Fitting a minibinder to a plasmid stabilization protein

A methionine lies at the heart of this binding site, on a helix beside an exposed strand. It belongs to the target, a plasmid stabilization system protein from Verrucomicrobiota, and an 88-residue minibinder reaches it with a strand and two helices. All structures and binding effects here are computed, not measured.

Target sequence: MKPIGVHAEAMEELADAMAFYESRAAGLGIDLQEKVDAAFARIQQSPEAWPPHKRGRFRKFFVERFPYVVFYLELPESILIVAIAHASRRPDYWTRRRVAE

Starting binder: MKFEFTIFADDGGFTPERIKKLIKLIEKFKKELKKEIREREKHPKDEEDREEIRTLKILLYMYDQMLKSLKELLKMKEKKEKKKKKKQ

Folding the sequences together gives this model.
């Protein structure tokens, strides 16, 4: 299985989301992290199985039970998580993020 | 089976201060998770509860990996700053 790299801004998005949900109810931010970890694992196991995003090379995975989408790119030797985006945010705000080769 | 990951960033924009803030937030969640694991371990009710404890321990390992990766990213940004000064 290919190693996963996570863009620091995607990690920041996750942490911010966790803080928001934890402020709503104790443990809810931890629940979100658990579902995102499960999403990463499913992407790692079958990176080609999930829907493409528009015409580019990015794919998306809808996080279970939470309104978040994981955007990622499969490279020859790695999988890069470029965004963990709330579904209500402006589309494609993350596409300017640079990925290592 | 635990998955592993690294954290990467563009050269601009993601400052050491943003990284430090993120580290503190994750350390807070790690502390909260440790408390939850300890409380659940006192009185496990059934096999489902023990399975949940195992899941939480996997998540704790993930927080440790996140922290390790962010701390290394911070060190790398500091090294790049020193090298840029030398080349000027």
């Amino acid at each position: 299985m290919k190693p996963i790299g996570v863009h620091a801004e995607a990690m920041e998005e996750l942490a911010d989301a966790m803080a928001f949900y934890e402020s709503r109810a104790a443990g809810l931010g931890i629940d979100l992290q658990e579902k995102v970890d499960a999403a990463f694992a499913r992407i790692q196991q079958s990176p080609e199985a999930w829907p493409p995003h528009k015409r580019g090379r990015f794919r998306k995975f809808f996080v279970e039970r939470f309104p978040y989408v994981v955007f990622y790119l499969e490279l020859p030797e790695s999988i890069l998580i470029v965004a963990i985006a709330h579904a209500s945010r402006r589309p494609d705000y993350w596409t300017r993020r640079r990925v290592a080769e | 089976m635990k998955f592993e990951f690294t954290i990467f960033a563009d050269d601009g924009g993601f400052t050491p201060e943003r990284i430090k803030k993120l580290i503190k937030l994750i350390e807070k969640f790690k502390k909260e998770l440790k408390k939850e694991i300890r409380e659940r371990e006192k009185h496990p009710k059934d096999e489902e509860d023990r399975e949940e404890i195992r899941t939480l321990k996997i998540l704790l390992y993930m927080y440790d990996q996140m922290l390790k990766s962010l701390k290394e990213l911070l060190k790398m940004k500091e090294k790049k700053e020193k090298k840029k000064k030398k080349k000027q």

The binder's Phe5, Ile7, Leu22 and Met66 surround that methionine, Met11, while its strand pairs with the target's. Every mutation below is in the binder, and each mutant is made from, and compared with, the best design so far.

What happens on changing phenylalanine 8 to isoleucine? The ring rests against target Gly5, Val6, His7, Leu80 and Val99, and its backbone hydrogen-bonds to Val6 and Ala8.

Prediction: The mutant binds far worse, with no reliable placement on the target. A short, branched side chain may fit this surface poorly.

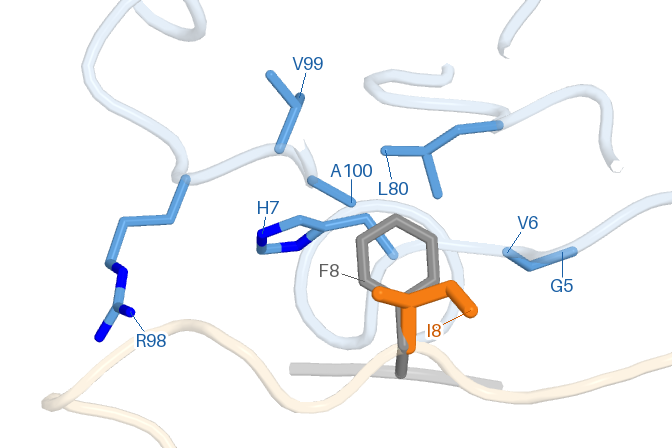
Phenylalanine 8 to isoleucine near target His7, Leu80 and Val99, with the old side chain gray, the new orange and target residues blue. Throughout, dashed lines are the polar contacts of just the one model drawn; the discussion ignores those that don't recur across predictions.

What about glutamate 4 to serine, alanine 9 to tyrosine and leucine 59 to histidine together? On the target, the glutamate grazes Ile4, the alanine brushes His7 and Ala8, and the leucine leans on Gln33.

Prediction: Binding is much worse. The complex becomes uncertain, and no single mutation can be blamed.

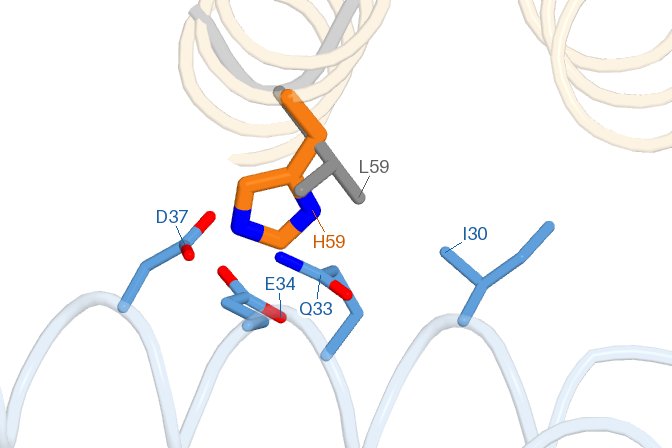
Leucine 59 to histidine, overlaid on the earlier pose, beside target Gln33, Glu34 and Asp37.

How does alanine 9 to phenylalanine fare? This loop alanine only just reaches target His7 and Ala8.

Prediction: It binds worse, and its position is unresolved. The loop may lack room for a ring.

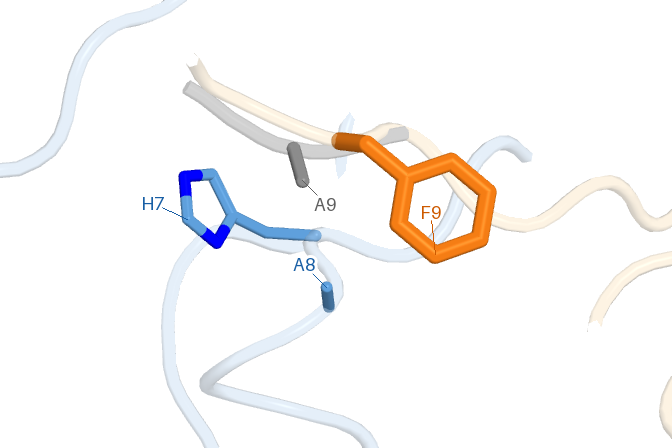
Alanine 9 to phenylalanine beside target His7 and Ala8.

What does phenylalanine 14 to tyrosine do? This loop ring lies against target Ala8, Glu9 and Glu12.

Prediction: The design binds far worse, without a dependable arrangement. Tyrosine adds only a hydroxyl, which may be crowded or lack a hydrogen-bond partner here.

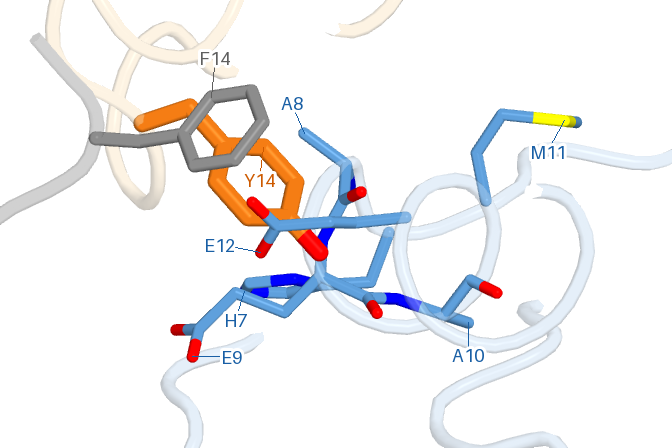
Phenylalanine 14 to tyrosine, overlaid on the earlier pose, near target Ala8, Glu9 and Glu12.

What if phenylalanine 14 to tyrosine comes with glutamate 32 to aspartate and leucine 59 to histidine? The ring covers target Ala8, Glu9 and Glu12, the glutamate sits near the similarly charged target Glu22, and the leucine meets target Gln33.

Prediction: This combination binds worse. No trustworthy structure emerges to separate the effects.

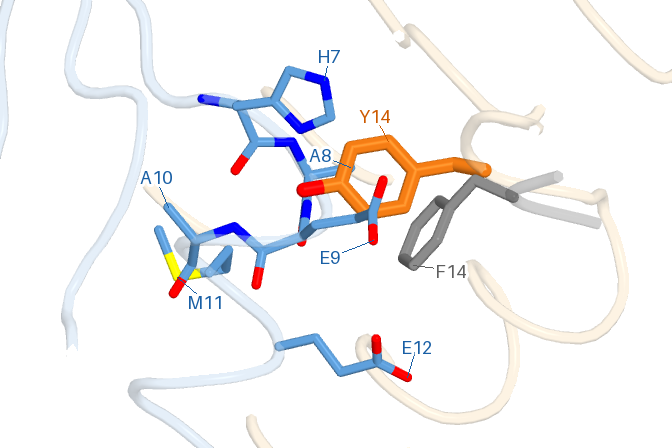
Phenylalanine 14 to tyrosine in this mutant, overlaid on the earlier pose, with target His7 through Glu12.

How about leucine 25 to isoleucine? From the first helix, the leucine touches target Ala15 and Ala19.

Prediction: The mutant binds better, and Ile25 is kept. It touches only Ala15, but binder Phe29 gains target Ile30, binder Leu59 gains target Glu34, and binder Tyr63 hydrogen-bonds to target Gln33. Binder Met62 loses target Asp37. The different branching may let the helices settle more favorably.

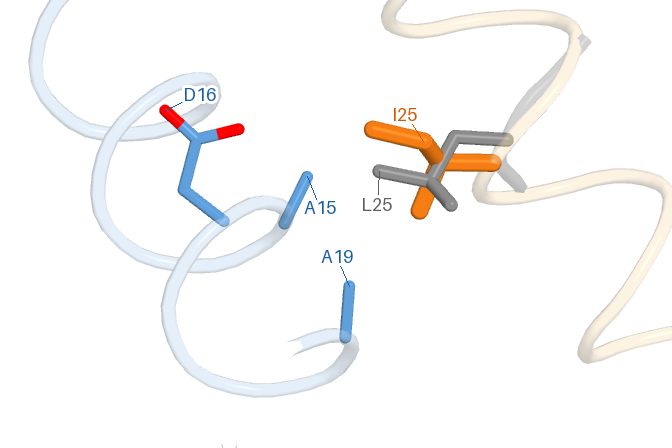
Leucine 25 to isoleucine facing target Ala15, Asp16 and Ala19.

What follows from phenylalanine 5 to isoleucine? This strand residue contacts target Ile4, Val6 and Met11.

Prediction: Binding is better, so Ile5 carries forward. It retains only Ile4, while binder Met62 regains target Asp37. Isoleucine's preference for strands may outweigh the lost contacts.

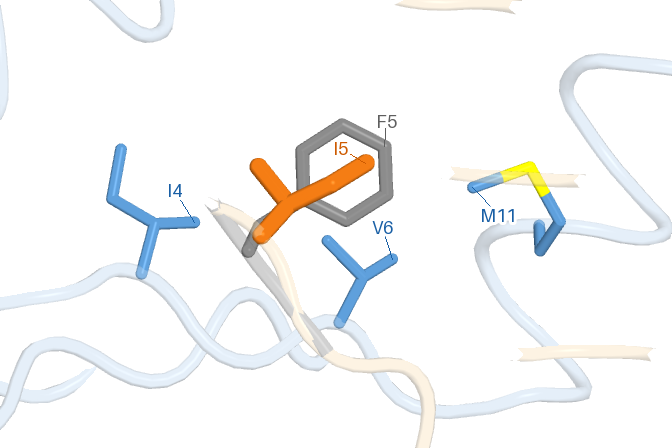
Phenylalanine 5 to isoleucine near target Ile4, Val6 and Met11.

What about lysine 21 to arginine, isoleucine 26 to leucine and glutamate 32 to leucine? The lysine forms a salt bridge with target Asp16, the isoleucine skims target Ala15, and the glutamate now has no consistent partner.

Prediction: The design binds better, and all three stay. Arg21 keeps the bridge, Leu26 brushes target Met11 and Met18, and Leu32 rests on target Glu22. Binder Ile5 also reaches target Phe40. Removing a negative charge near Glu22 plausibly helps, though that effect is not isolated.

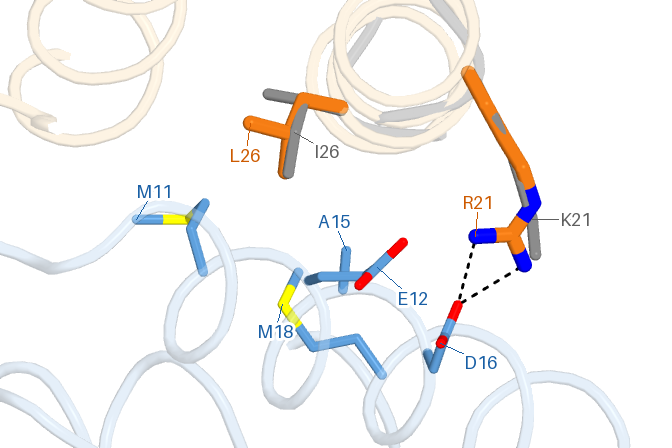
Lysine 21 to arginine and isoleucine 26 to leucine near target Met11, Ala15, Asp16 and Met18.

What comes of changing arginine 21 to glutamine? The arginine pairs with target Asp16.

Prediction: This mutant binds far worse. Neutral, shorter Gln21 holds no steady contact, suggesting that the salt bridge matters.

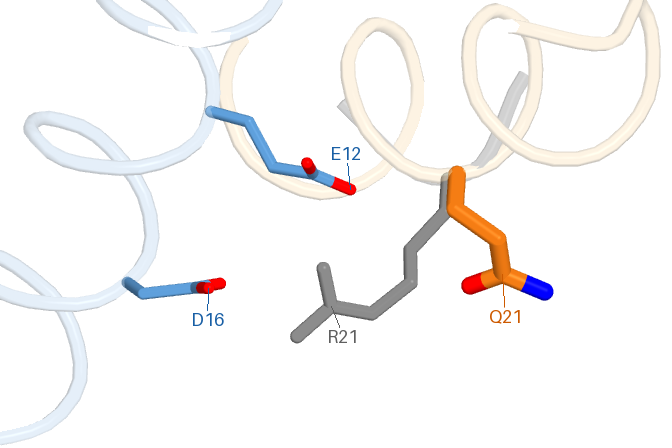
Arginine 21 to glutamine beside target Glu12 and Asp16.

And glutamate 4 to asparagine? The glutamate's backbone now hydrogen-bonds to that of target Ile4.

Prediction: Binding is about the same, and Glu4 stays. Asn4 merely grazes Ile4, so that bond may contribute little.

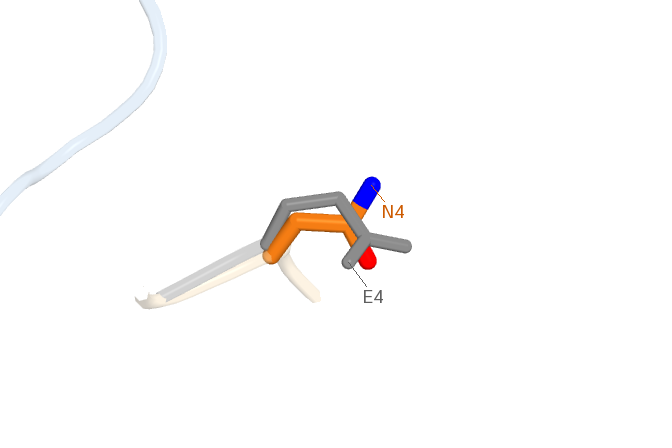
Glutamate 4 to asparagine, with no target residue close enough to draw.

How do phenylalanine 8 to leucine, arginine 21 to lysine and leucine 32 to tryptophan act together? On the target, the phenylalanine lies along the strand and Leu80, the arginine bridges to Asp16, and the leucine meets Glu22.

Prediction: The result binds much worse and cannot be placed reliably. Lys21 forms the bridge in earlier designs, which makes the other two mutations likelier causes.

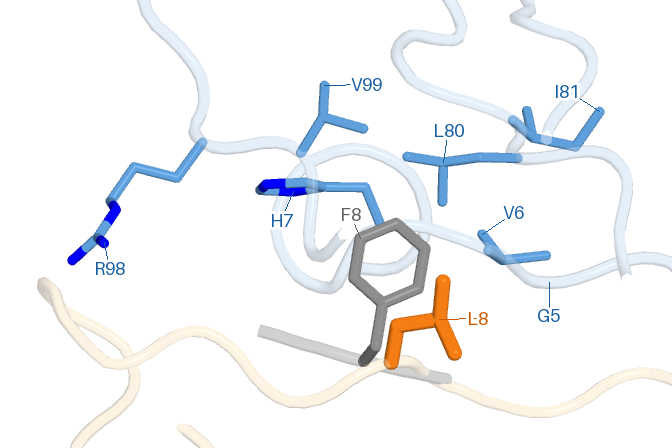
Phenylalanine 8 to leucine near target Gly5, His7 and Leu80.

What does leucine 59 to phenylalanine do? From the second helix, the leucine spans target Gln33, Glu34 and Asp37.

Prediction: Binding is far worse. Phe59 keeps only Glu34, while binder Ile5 loses target Phe40 and binder Thr55 loses target Glu34. The rigid ring may nudge the binder out of position.

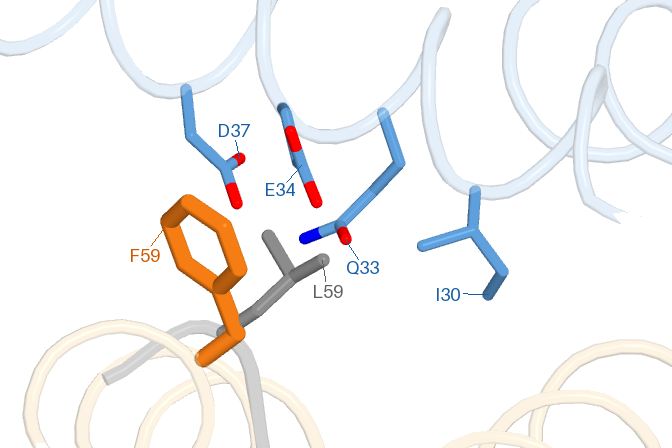
Leucine 59 to phenylalanine beside target Ile30, Gln33, Glu34 and Asp37.

What about phenylalanine 8 to lysine, leucine 33 to phenylalanine and lysine 71 to arginine? The original ring touches target Gly5, Val6, His7 and Leu80, the leucine meets target Ile30, and binder Lys71 has no lasting contact.

Prediction: The mutant binds better and becomes the best design so far. Lys8 preserves the backbone bonds and lies against target Gly5 and Val99, Phe33 stays on Ile30, and Arg71 remains unengaged. Binder Ile5 gains target Val6, binder Arg18 bridges to target Glu9, and binder Tyr63 hydrogen-bonds to target Gln33. Binder Asp10 loses hydrogen bonds to target His7 and Arg98, and binder Leu59 leaves target Glu34. Lysine's long, unbranched chain may fit where isoleucine and leucine seem not to, but the credit belongs to the set.

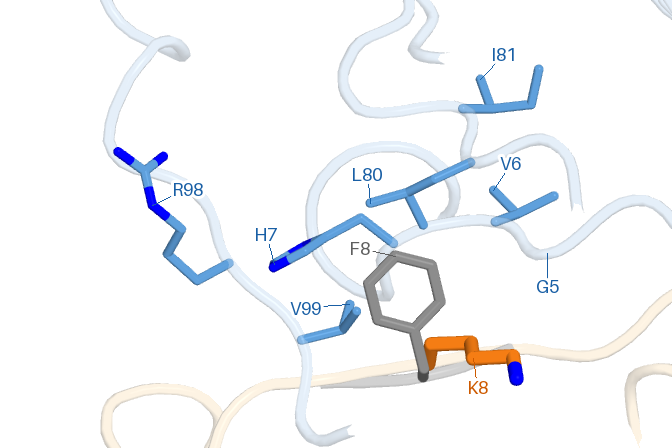
Phenylalanine 8 to lysine near target Gly5, His7 and Val99.

What happens with phenylalanine 3 to histidine, isoleucine 5 to phenylalanine and threonine 6 to isoleucine? On the target, the phenylalanine brushes Gln44, the isoleucine touches Ile4, Val6 and Phe40, and the threonine's backbone pairs with Ile4 and Val6.

Prediction: The design binds far worse. His3 hydrogen-bonds to target Asp37 and touches Phe40 and Ala41, but binder Glu4, Phe5 and Ile6 all lose their links to target Ile4. Binder Lys8 also loses target Val99, and binder Arg18 its bridge to target Glu9. The strand pairing probably frays.

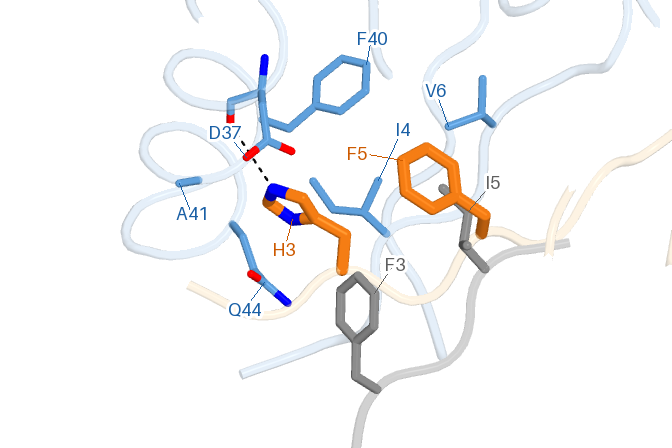
Phenylalanine 3 to histidine and isoleucine 5 to phenylalanine, with the old binder overlaid on the new pose, near target Ile4, Asp37 and Phe40.

How does leucine 59 to phenylalanine fare in this background? The leucine now contacts target Gln33 and Asp37.

Prediction: It binds worse. Phe59 keeps both and adds Glu34, yet binder Ile5 and Thr6 lose their links to target Ile4, and binder Lys8 leaves target Val99. Bulk here seems to disturb the distant strand.

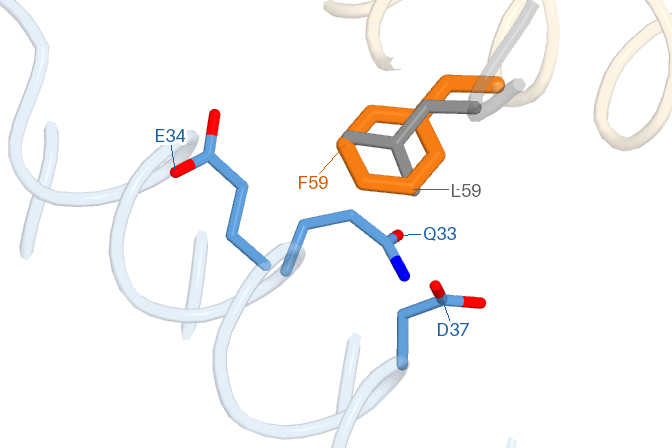
Leucine 59 to phenylalanine facing target Gln33, Glu34 and Asp37.

What about isoleucine 58 to serine? The isoleucine has no steady partner on the target.

Prediction: Binding is essentially unchanged, and Ile58 stays. Serine finds no partner either, which likely explains the result.

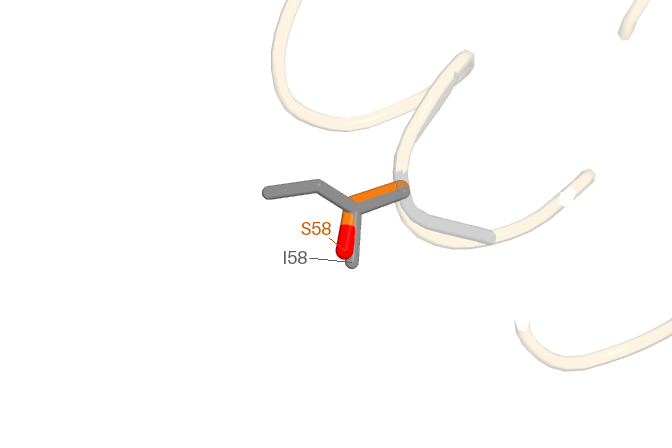
Isoleucine 58 to serine, with no target residue close enough to draw.

The best design overall carries Ile5, Lys8, Arg21, Ile25, Leu26, Leu32, Phe33 and Arg71. It is predicted to bind far better than the start, with a confidently modelled interface.

Final binder: MKFEITIKADDGGFTPERIKRLIKILEKFKKLFKKEIREREKHPKDEEDREEIRTLKILLYMYDQMLKSLRELLKMKEKKEKKKKKKQ

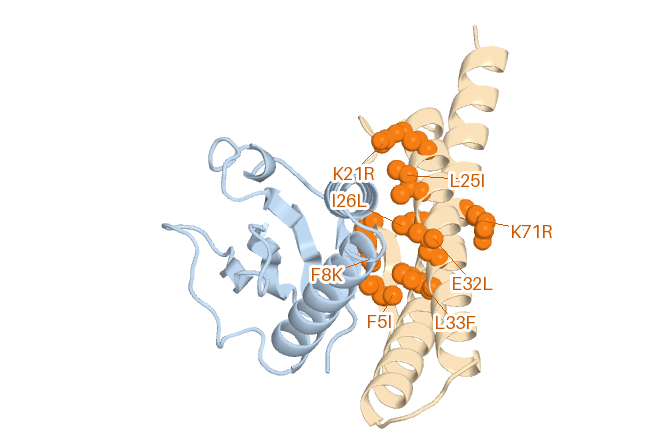
The final complex, with the target pale blue, the binder pale orange and side chains that differ from the start as orange spheres.

Against this target, the predictions favor a binder strand whose backbone stays paired with target Ile4, Val6 and Ala8. On the binder, they prefer isoleucine at 5 and 25, phenylalanine at 14, leucine at 59, and a positive charge at 21 facing target Asp16. Binder Lys8, Leu32 and Phe33 are supported only as parts of combinations. Untested binder residues complete the interface: hydrophobic Ile7, Leu22 and Met66 around target Met11, Phe29 against target Met18 and Ile30, and Arg18 bridging target Glu9 and Glu12.

The predictions disfavor isoleucine at binder position 8, rings at 9 or 59, tyrosine at 14 and glutamine at 21, along with changes that gain local contacts while loosening the paired strands.